# Substitutions in a nanobody directed against Rpo5

The target was Rpo5, a subunit of the DNA-directed RNA polymerase of Candidatus Altarchaeota, or possibly one domain of it.

Target sequence: MYKLENILVPKHEVLSGKDTERLLEFYNVTRGELPKIRKDDPALKGLGAKVGDIIKITRKSPSAGTAFYYRVVIEG

Starting nanobody (VHH): DVQLVESGGGLVQPGGSLRLSCAASESLYNFLLMAWYRQGPGEQRELVAVIMSDGATNYADSVKGRFTISRDNAKNMVYLLMSNLRPEDTAVYYCNRRRNEPWGQGTQVTVSS

The two are predicted to dock like this:
Amino acid sequence: MYKLENILVPKHEVLSGKDTERLLEFYNVTRGELPKIRKDDPALKGLGAKVGDIIKITRKSPSAGTAFYYRVVIEG
Amino acid sequence: DVQLVESGGGLVQPGGSLRLSCAASESLYNFLLMAWYRQGPGEQRELVAVIMSDGATNYADSVKGRFTISRDNAKNMVYLLMSNLRPEDTAVYYCNRRRNEPWGQGTQVTVSS
Repeated sequence: MYKLENILVPKHEVLSGKDTERLLEFYNVTRGELPKIRKDDPALKGLGAKVGDIIKITRKSPSAGTAFYYRVVIEG
Repeated sequence: DVQLVESGGGLVQPGGSLRLSCAASESLYNFLLMAWYRQGPGEQRELVAVIMSDGATNYADSVKGRFTISRDNAKNMVYLLMSNLRPEDTAVYYCNRRRNEPWGQGTQVTVSS
């Protein structure tokens, strides 16, 4: 279990293929246009992420509430 | 809706630097992704740089190492610092939060001796 419970370490999860399509269509962007995260990034440990996957990062903050960020997985 | 106004362009010699600014009419905290695009003479508009609301960036290979995108969410500004400019960087530069949003007028950058 790689779950962390505090606000200092945001949640990382691999988006499903369907949610990936919705994200890319909504923002009208390609995978290549997203910021990158390496496959060997410690935050991805145990998630089974593969090159090309989109990672959704969820961060809770006092100023913005719950926020989502995205990365595309590249070779480590 | 949100208005985005580009500025800071001009005529510069090769090897020179410019900083482009993008002023937003509303808080940038609501915008996941901000980007700079450019369109050269007779060319299609192309992505130059992206910055996500958490500060993560991505750059086109042609400008990587020479351009730096940044954002100041408190001032509702996005910047593009362009260094070591080349003639092929000549273009109208646009900022936009998504590619399918209405485009502003842009700011002309001309790199010529």

The target site combined helical residues (Tyr27, Gly32, Glu33), loop residues (Asn28, Leu34, Pro35) and a strand (Tyr69, Tyr70, Arg71). Numbering is sequential along each chain, without an antibody scheme. Nothing was measured in the laboratory: all structures and effects were computed. Each mutant was built on, and compared with, the best design so far, termed the reference.

## M52F

Variant M52F behaved in the prediction as a compromised binder. In CDR2, Met52 had lain against target Pro35, Tyr69 and Tyr70, whereas the mutant could not be placed reliably. A rigid ring may fit between these residues less readily than flexible methionine.

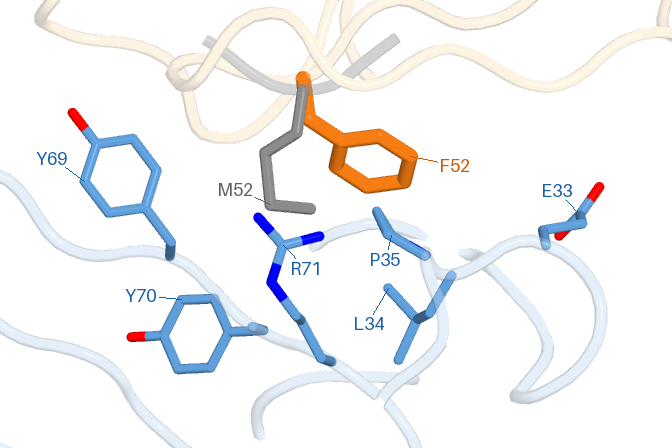
M52F near target Pro35, Tyr69 and Tyr70, with the old side chain gray, the new one orange and target residues blue. Only one of the repeated predictions is pictured each time, with dashes for its possible hydrogen bonds; the discussion ignores those that don't recur across predictions.

## V50P+D54N

The V50P+D54N mutant was predicted to bind less tightly than the reference. Its binding mode was uncertain. Within CDR2, Val50 had only grazed target Glu33, while Asp54 had contacted target Tyr69 and formed a salt bridge with Arg71. Either the lost charge or proline's backbone constraint could be responsible.

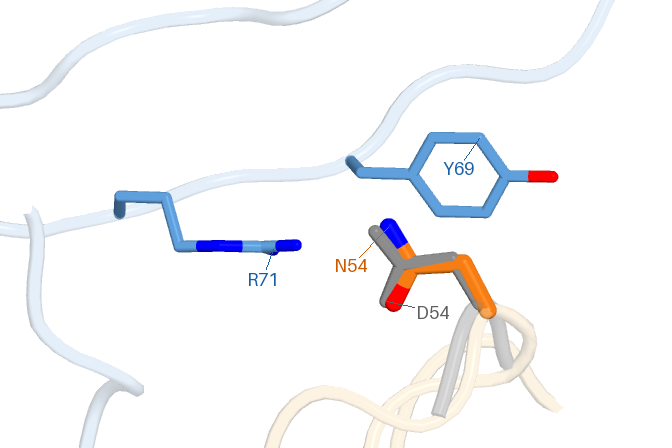
D54N superposed on the earlier pose, beside target Tyr69 and Arg71.

## V50L+R99K

V50L+R99K showed a gain in predicted affinity and became the reference. The longer Leu50 reached target Pro35, a suitably nonpolar partner. In CDR3, Arg99 had engaged target Asn28 and Glu33; Lys99 instead formed a salt bridge with Glu25 and a backbone hydrogen bond with Phe26. Binder Leu33 also met target Tyr27, while binder Asn100 left Asn28. Neither substitution could be credited alone.

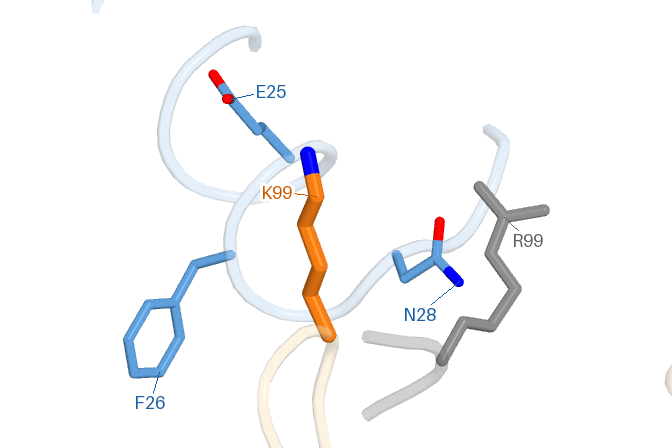
R99K, superposed in the mutant's pose, near target Glu25, Phe26 and Asn28.

## L50K+A56I

L50K+A56I was expected to bind far less avidly than the reference. Leu50 and Ala56 of CDR2 had both rested on target Pro35, and no convincing complex remained. Placing a charge beside that nonpolar ring, or crowding it with isoleucine, could explain the loss.

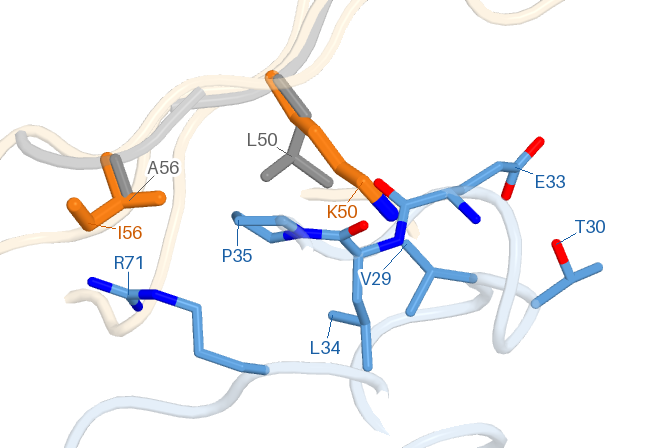
L50K+A56I superposed on the earlier pose, around target Glu33, Leu34 and Pro35.

## N58K+R97L

After N58K+R97L, the predicted affinity was much lower. In the reference, Asn58 of CDR2 hydrogen-bonded to target Lys36 and to the backbone of Gly32 and Glu33, whereas Arg97 of CDR3 only brushed target Tyr27. The mutant's position was unresolved. Lysine probably could not reproduce the amide's bonds, although R97L may have contributed.

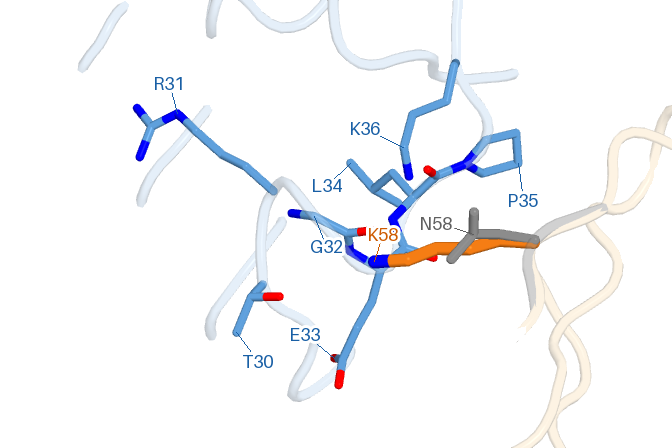
N58K superposed on the earlier pose, near target Gly32, Glu33 and Lys36.

## L32I+T57L

The modelled effect of L32I+T57L on binding was neutral, and the reference was retained. In CDR1, Leu32 had packed against target Tyr27 and Tyr70; Ile32 only skimmed Tyr27 and Ala67 to Tyr69. CDR2 position 57 remained marginal to target Pro35. The contacts did not explain why looser packing was tolerated.

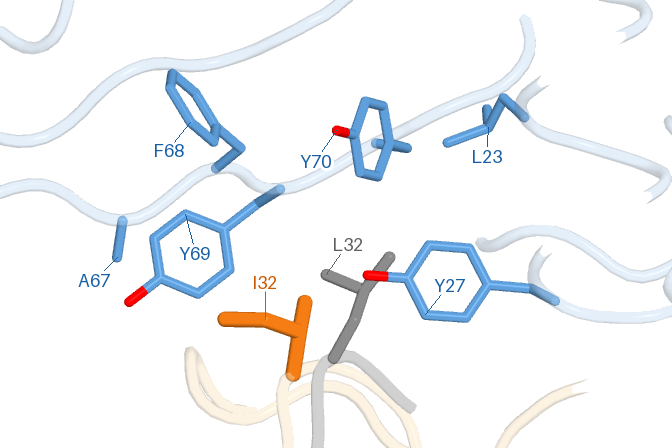
L32I among target Tyr27, Phe68, Tyr69 and Tyr70.

## R98T

Variant R98T was modelled as a greatly improved binder and became the reference. Arg98 of CDR3 had lain across target Phe26 and Tyr27, whereas Thr98 hydrogen-bonded to the Tyr27 backbone and touched Val29. Threonine's hydroxyl and methyl group plausibly suited this mixed surface, outweighing the loss of binder Lys99's contacts with target Glu25 and Phe26.

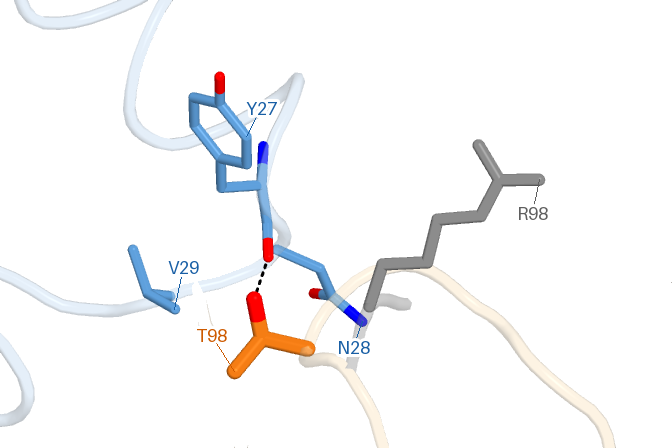
R98T, superposed in the mutant's pose, beside target Tyr27, Asn28 and Val29.

## M52Y+A56M

The M52Y+A56M mutant was computed to bind far less tightly than the reference. Both substitutions enlarged side chains adjoining target Pro35, and no dependable pose emerged. As with M52F, an aromatic ring may have been ill suited to position 52, though Met56 could also have caused crowding.

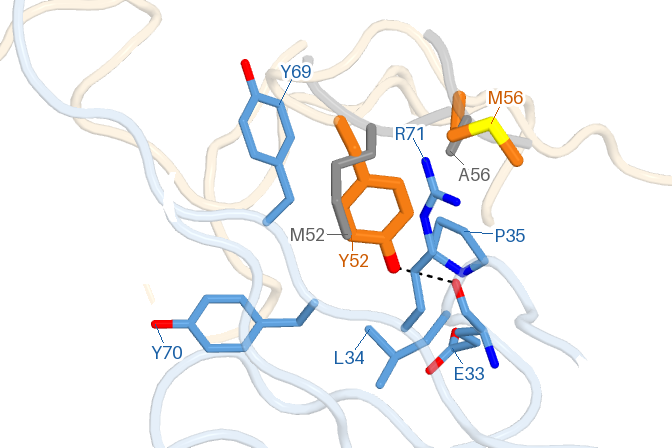
M52Y+A56M near target Pro35, Tyr69, Tyr70 and Arg71.

## N58P+T98F

N58P+T98F showed a large loss of predicted affinity. The mutant had no well-defined placement. Neither new side chain could replace the hydrogen bonds made by Asn58 to target Gly32, Glu33 and Lys36, or by Thr98 to target Tyr27.

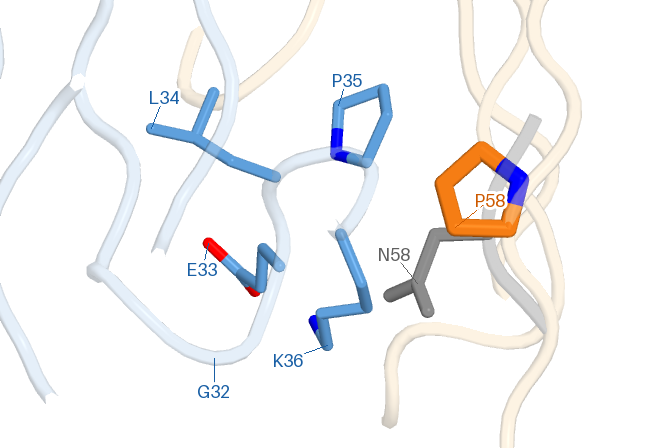
N58P superposed on the earlier pose, beside target Gly32 to Lys36.

## N58F+T98L

N58F+T98L was expected to bind much less avidly than the reference. Phe58 lay against target Gly32 and Glu33, Leu98 against Tyr27, and binder Lys99 gained contact with Phe26. The hydrogen bonds from positions 58 and 98 were gone, however, suggesting that nonpolar contact was a poor replacement.

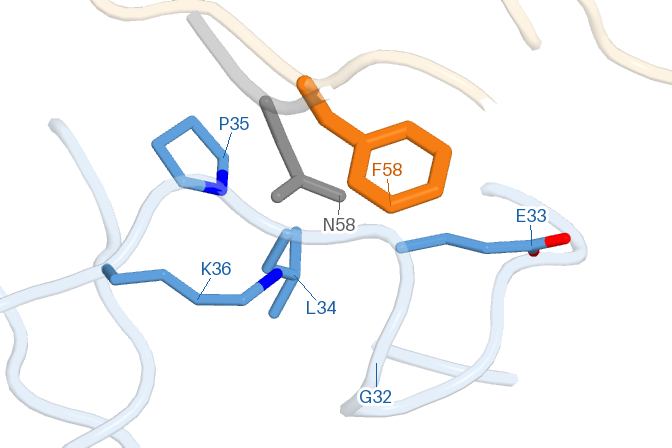
N58F beside target Gly32, Glu33 and Lys36.

## S53F+N58D

After S53F+N58D, the computed affinity was far lower. The model found no credible complex. Ser53 of CDR2 had scarcely reached target Tyr69, but phenylalanine added considerable bulk there. Aspartate, although shaped like Asn58, cannot donate hydrogen bonds to backbone carbonyls and might be repelled by target Glu33. Either change could have mattered.

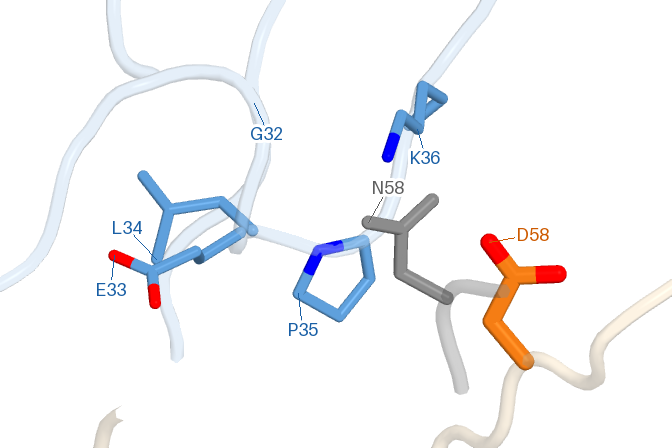
N58D near target Gly32, Glu33 and Lys36.

## T57I+T98L

The predicted effect of T57I+T98L was strongly detrimental. Position 57 stayed peripheral to target Pro35, while Leu98 touched target Tyr27 without threonine's hydrogen bond or its contact with Val29. Because an earlier mutant had tolerated leucine at 57, T98L was the likelier cause, though it was not isolated.

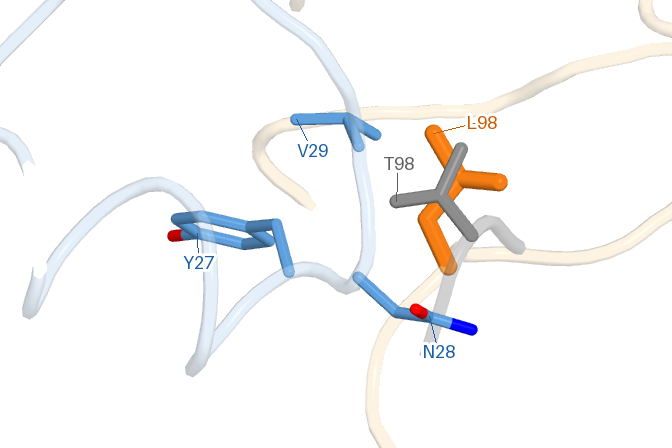
T98L beside target Tyr27, Asn28 and Val29.

## T98H+K99S

Variant T98H+K99S behaved in the model as a severely compromised binder. Its orientation on the target was uncertain. Lys99 had been making only slight contact with target Asn28, so suspicion fell on position 98, where histidine, though polar, may be too large to bond to the Tyr27 backbone as threonine did.

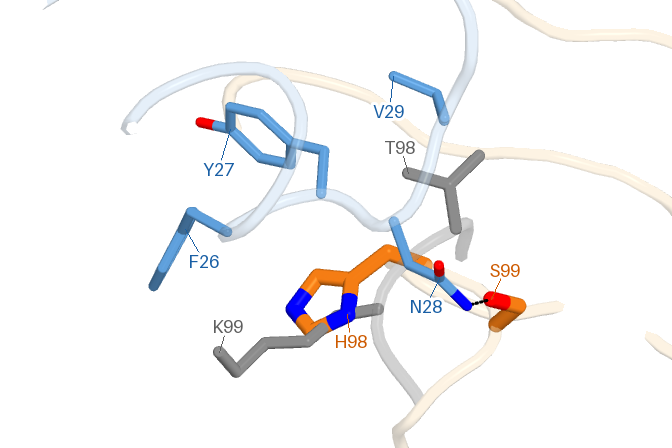
T98H+K99S near target Phe26 to Val29.

## L33M+S53G

The L33M+S53G mutant was predicted to bind more tightly and became the reference. In CDR1, Met33 kept leucine's contact with target Tyr27 and also reached Leu34, while Gly53 stayed at the fringe of target Tyr69. Binder Lys99 gained a hydrogen bond to the target's Asn28 backbone. Methionine's reach or glycine's backbone freedom may have helped; the two were not separated.

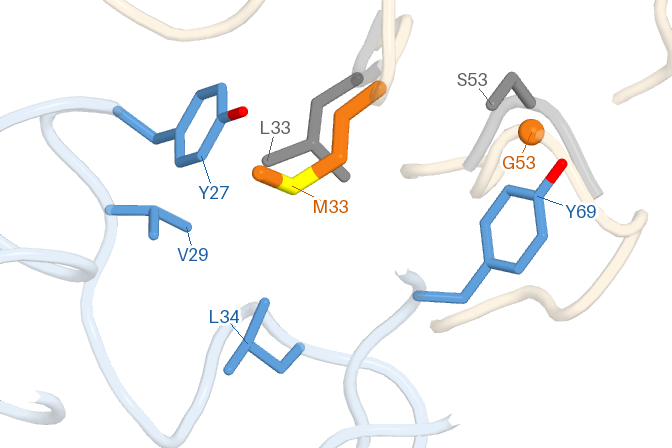
L33M+S53G near target Tyr27, Leu34 and Tyr69.

## K99V

K99V showed essentially no change in predicted affinity and was not carried forward. In this reference, Lys99 hydrogen-bonded to target Asn28 and formed a salt bridge with Glu33. Val99 instead lay against target Phe26 and Tyr27, and binder Thr98 regained contact with Val29. Nonpolar packing apparently compensated for the polar interactions.

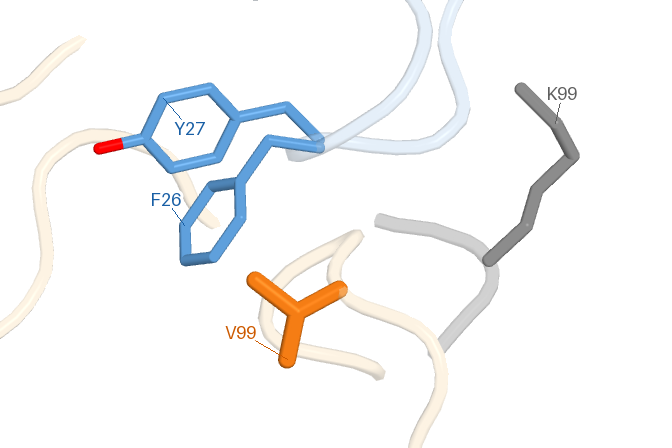
K99V, superposed in the mutant's pose, beside target Phe26 and Tyr27.

## G53Y

G53Y was expected to bind far less avidly than the reference. Gly53 had made minimal contact with target Tyr69, yet the mutant could not be positioned with confidence. Together with S53F+N58D, this suggested that an aromatic ring obstructed the approach or distorted CDR2.

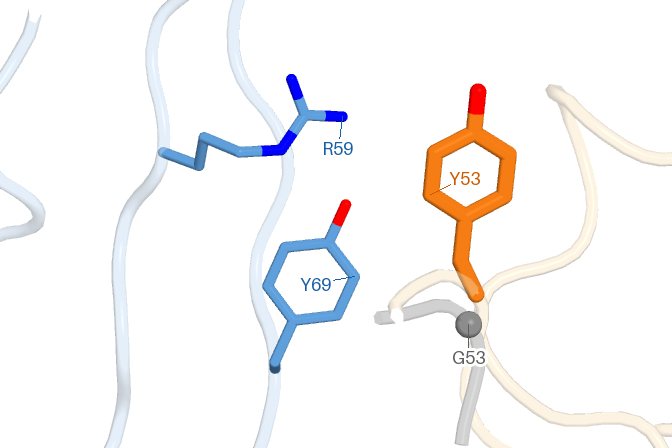
G53Y near target Arg59 and Tyr69.

## D54E

After D54E, the predicted affinity was much lower. Asp54 had rested on target Tyr69 while pairing with Arg71, and glutamate yielded no reliable pose. Since the charge was preserved, the extra methylene probably misplaced the carboxylate or disturbed the loop.

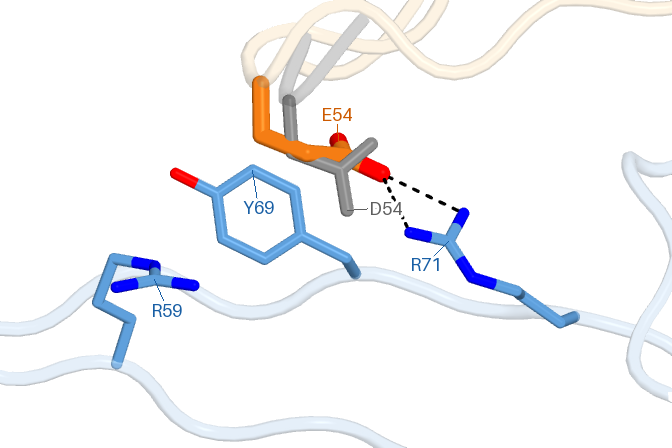
D54E near target Arg59, Tyr69 and Arg71.

## L32N

The modelled effect of L32N was detrimental. Leu32 had contacted target Tyr27, Tyr69 and Tyr70. Asn32 hydrogen-bonded to Tyr27 and the Phe68 backbone but lost Tyr70, and binder Lys99 lost its bond to the target's Asn28 backbone. The new bonds apparently did not repay placing a polar amide among aromatic rings.

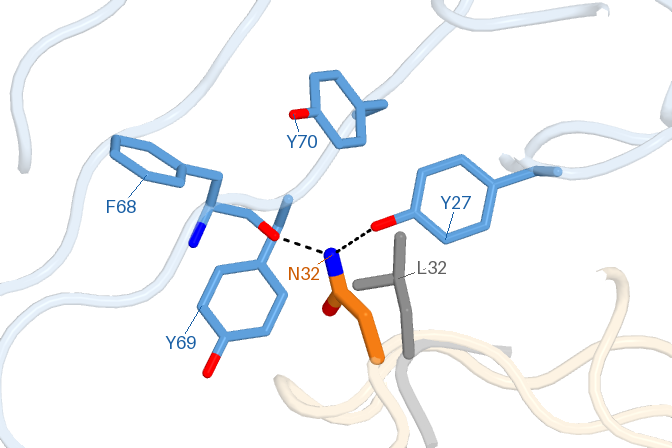
L32N among target Tyr27, Phe68, Tyr69 and Tyr70.

## The final design and the target's preferences

The best design carried L33M+V50L+S53G+R98T+R99K. Its interface was modelled with confidence, and its predicted binding far exceeded that of the starting nanobody.

Final sequence: DVQLVESGGGLVQPGGSLRLSCAASESLYNFLMMAWYRQGPGEQRELVALIMGDGATNYADSVKGRFTISRDNAKNMVYLLMSNLRPEDTAVYYCNRTKNEPWGQGTQVTVSS

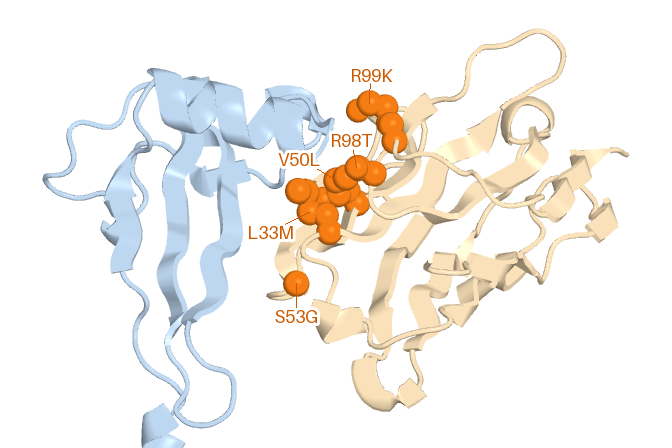
The final complex, with the target pale blue, the binder pale orange and side chains differing from the start as orange spheres.

The predictions favored nonaromatic, hydrophobic side chains against the target's tyrosines and Pro35. Binder Leu32 and Met52 covered Tyr69 and Tyr70, Leu32 and Met33 met Tyr27, and Leu50, Met52 and the small Ala56 surrounded Pro35. Framework Leu47 rested against target Glu33.

Around this core, the predictions favored short polar side chains: Thr98 for the target's Tyr27 backbone, Asp54 for Arg71, and Asn58 for Lys36 and the Gly32 and Glu33 backbone. The evidence for Asn58 came only from double mutants. Position 99 was more permissive, accepting lysine or valine.

The changes to avoid, by the same predictions, were aromatic rings at binder positions 52 and 53, a polar amide at 32 and a longer acid at 54. Paired substitutions also cautioned against bulk at 56 or 98, lysine or proline at 50, and any of the tested replacements for Asn58.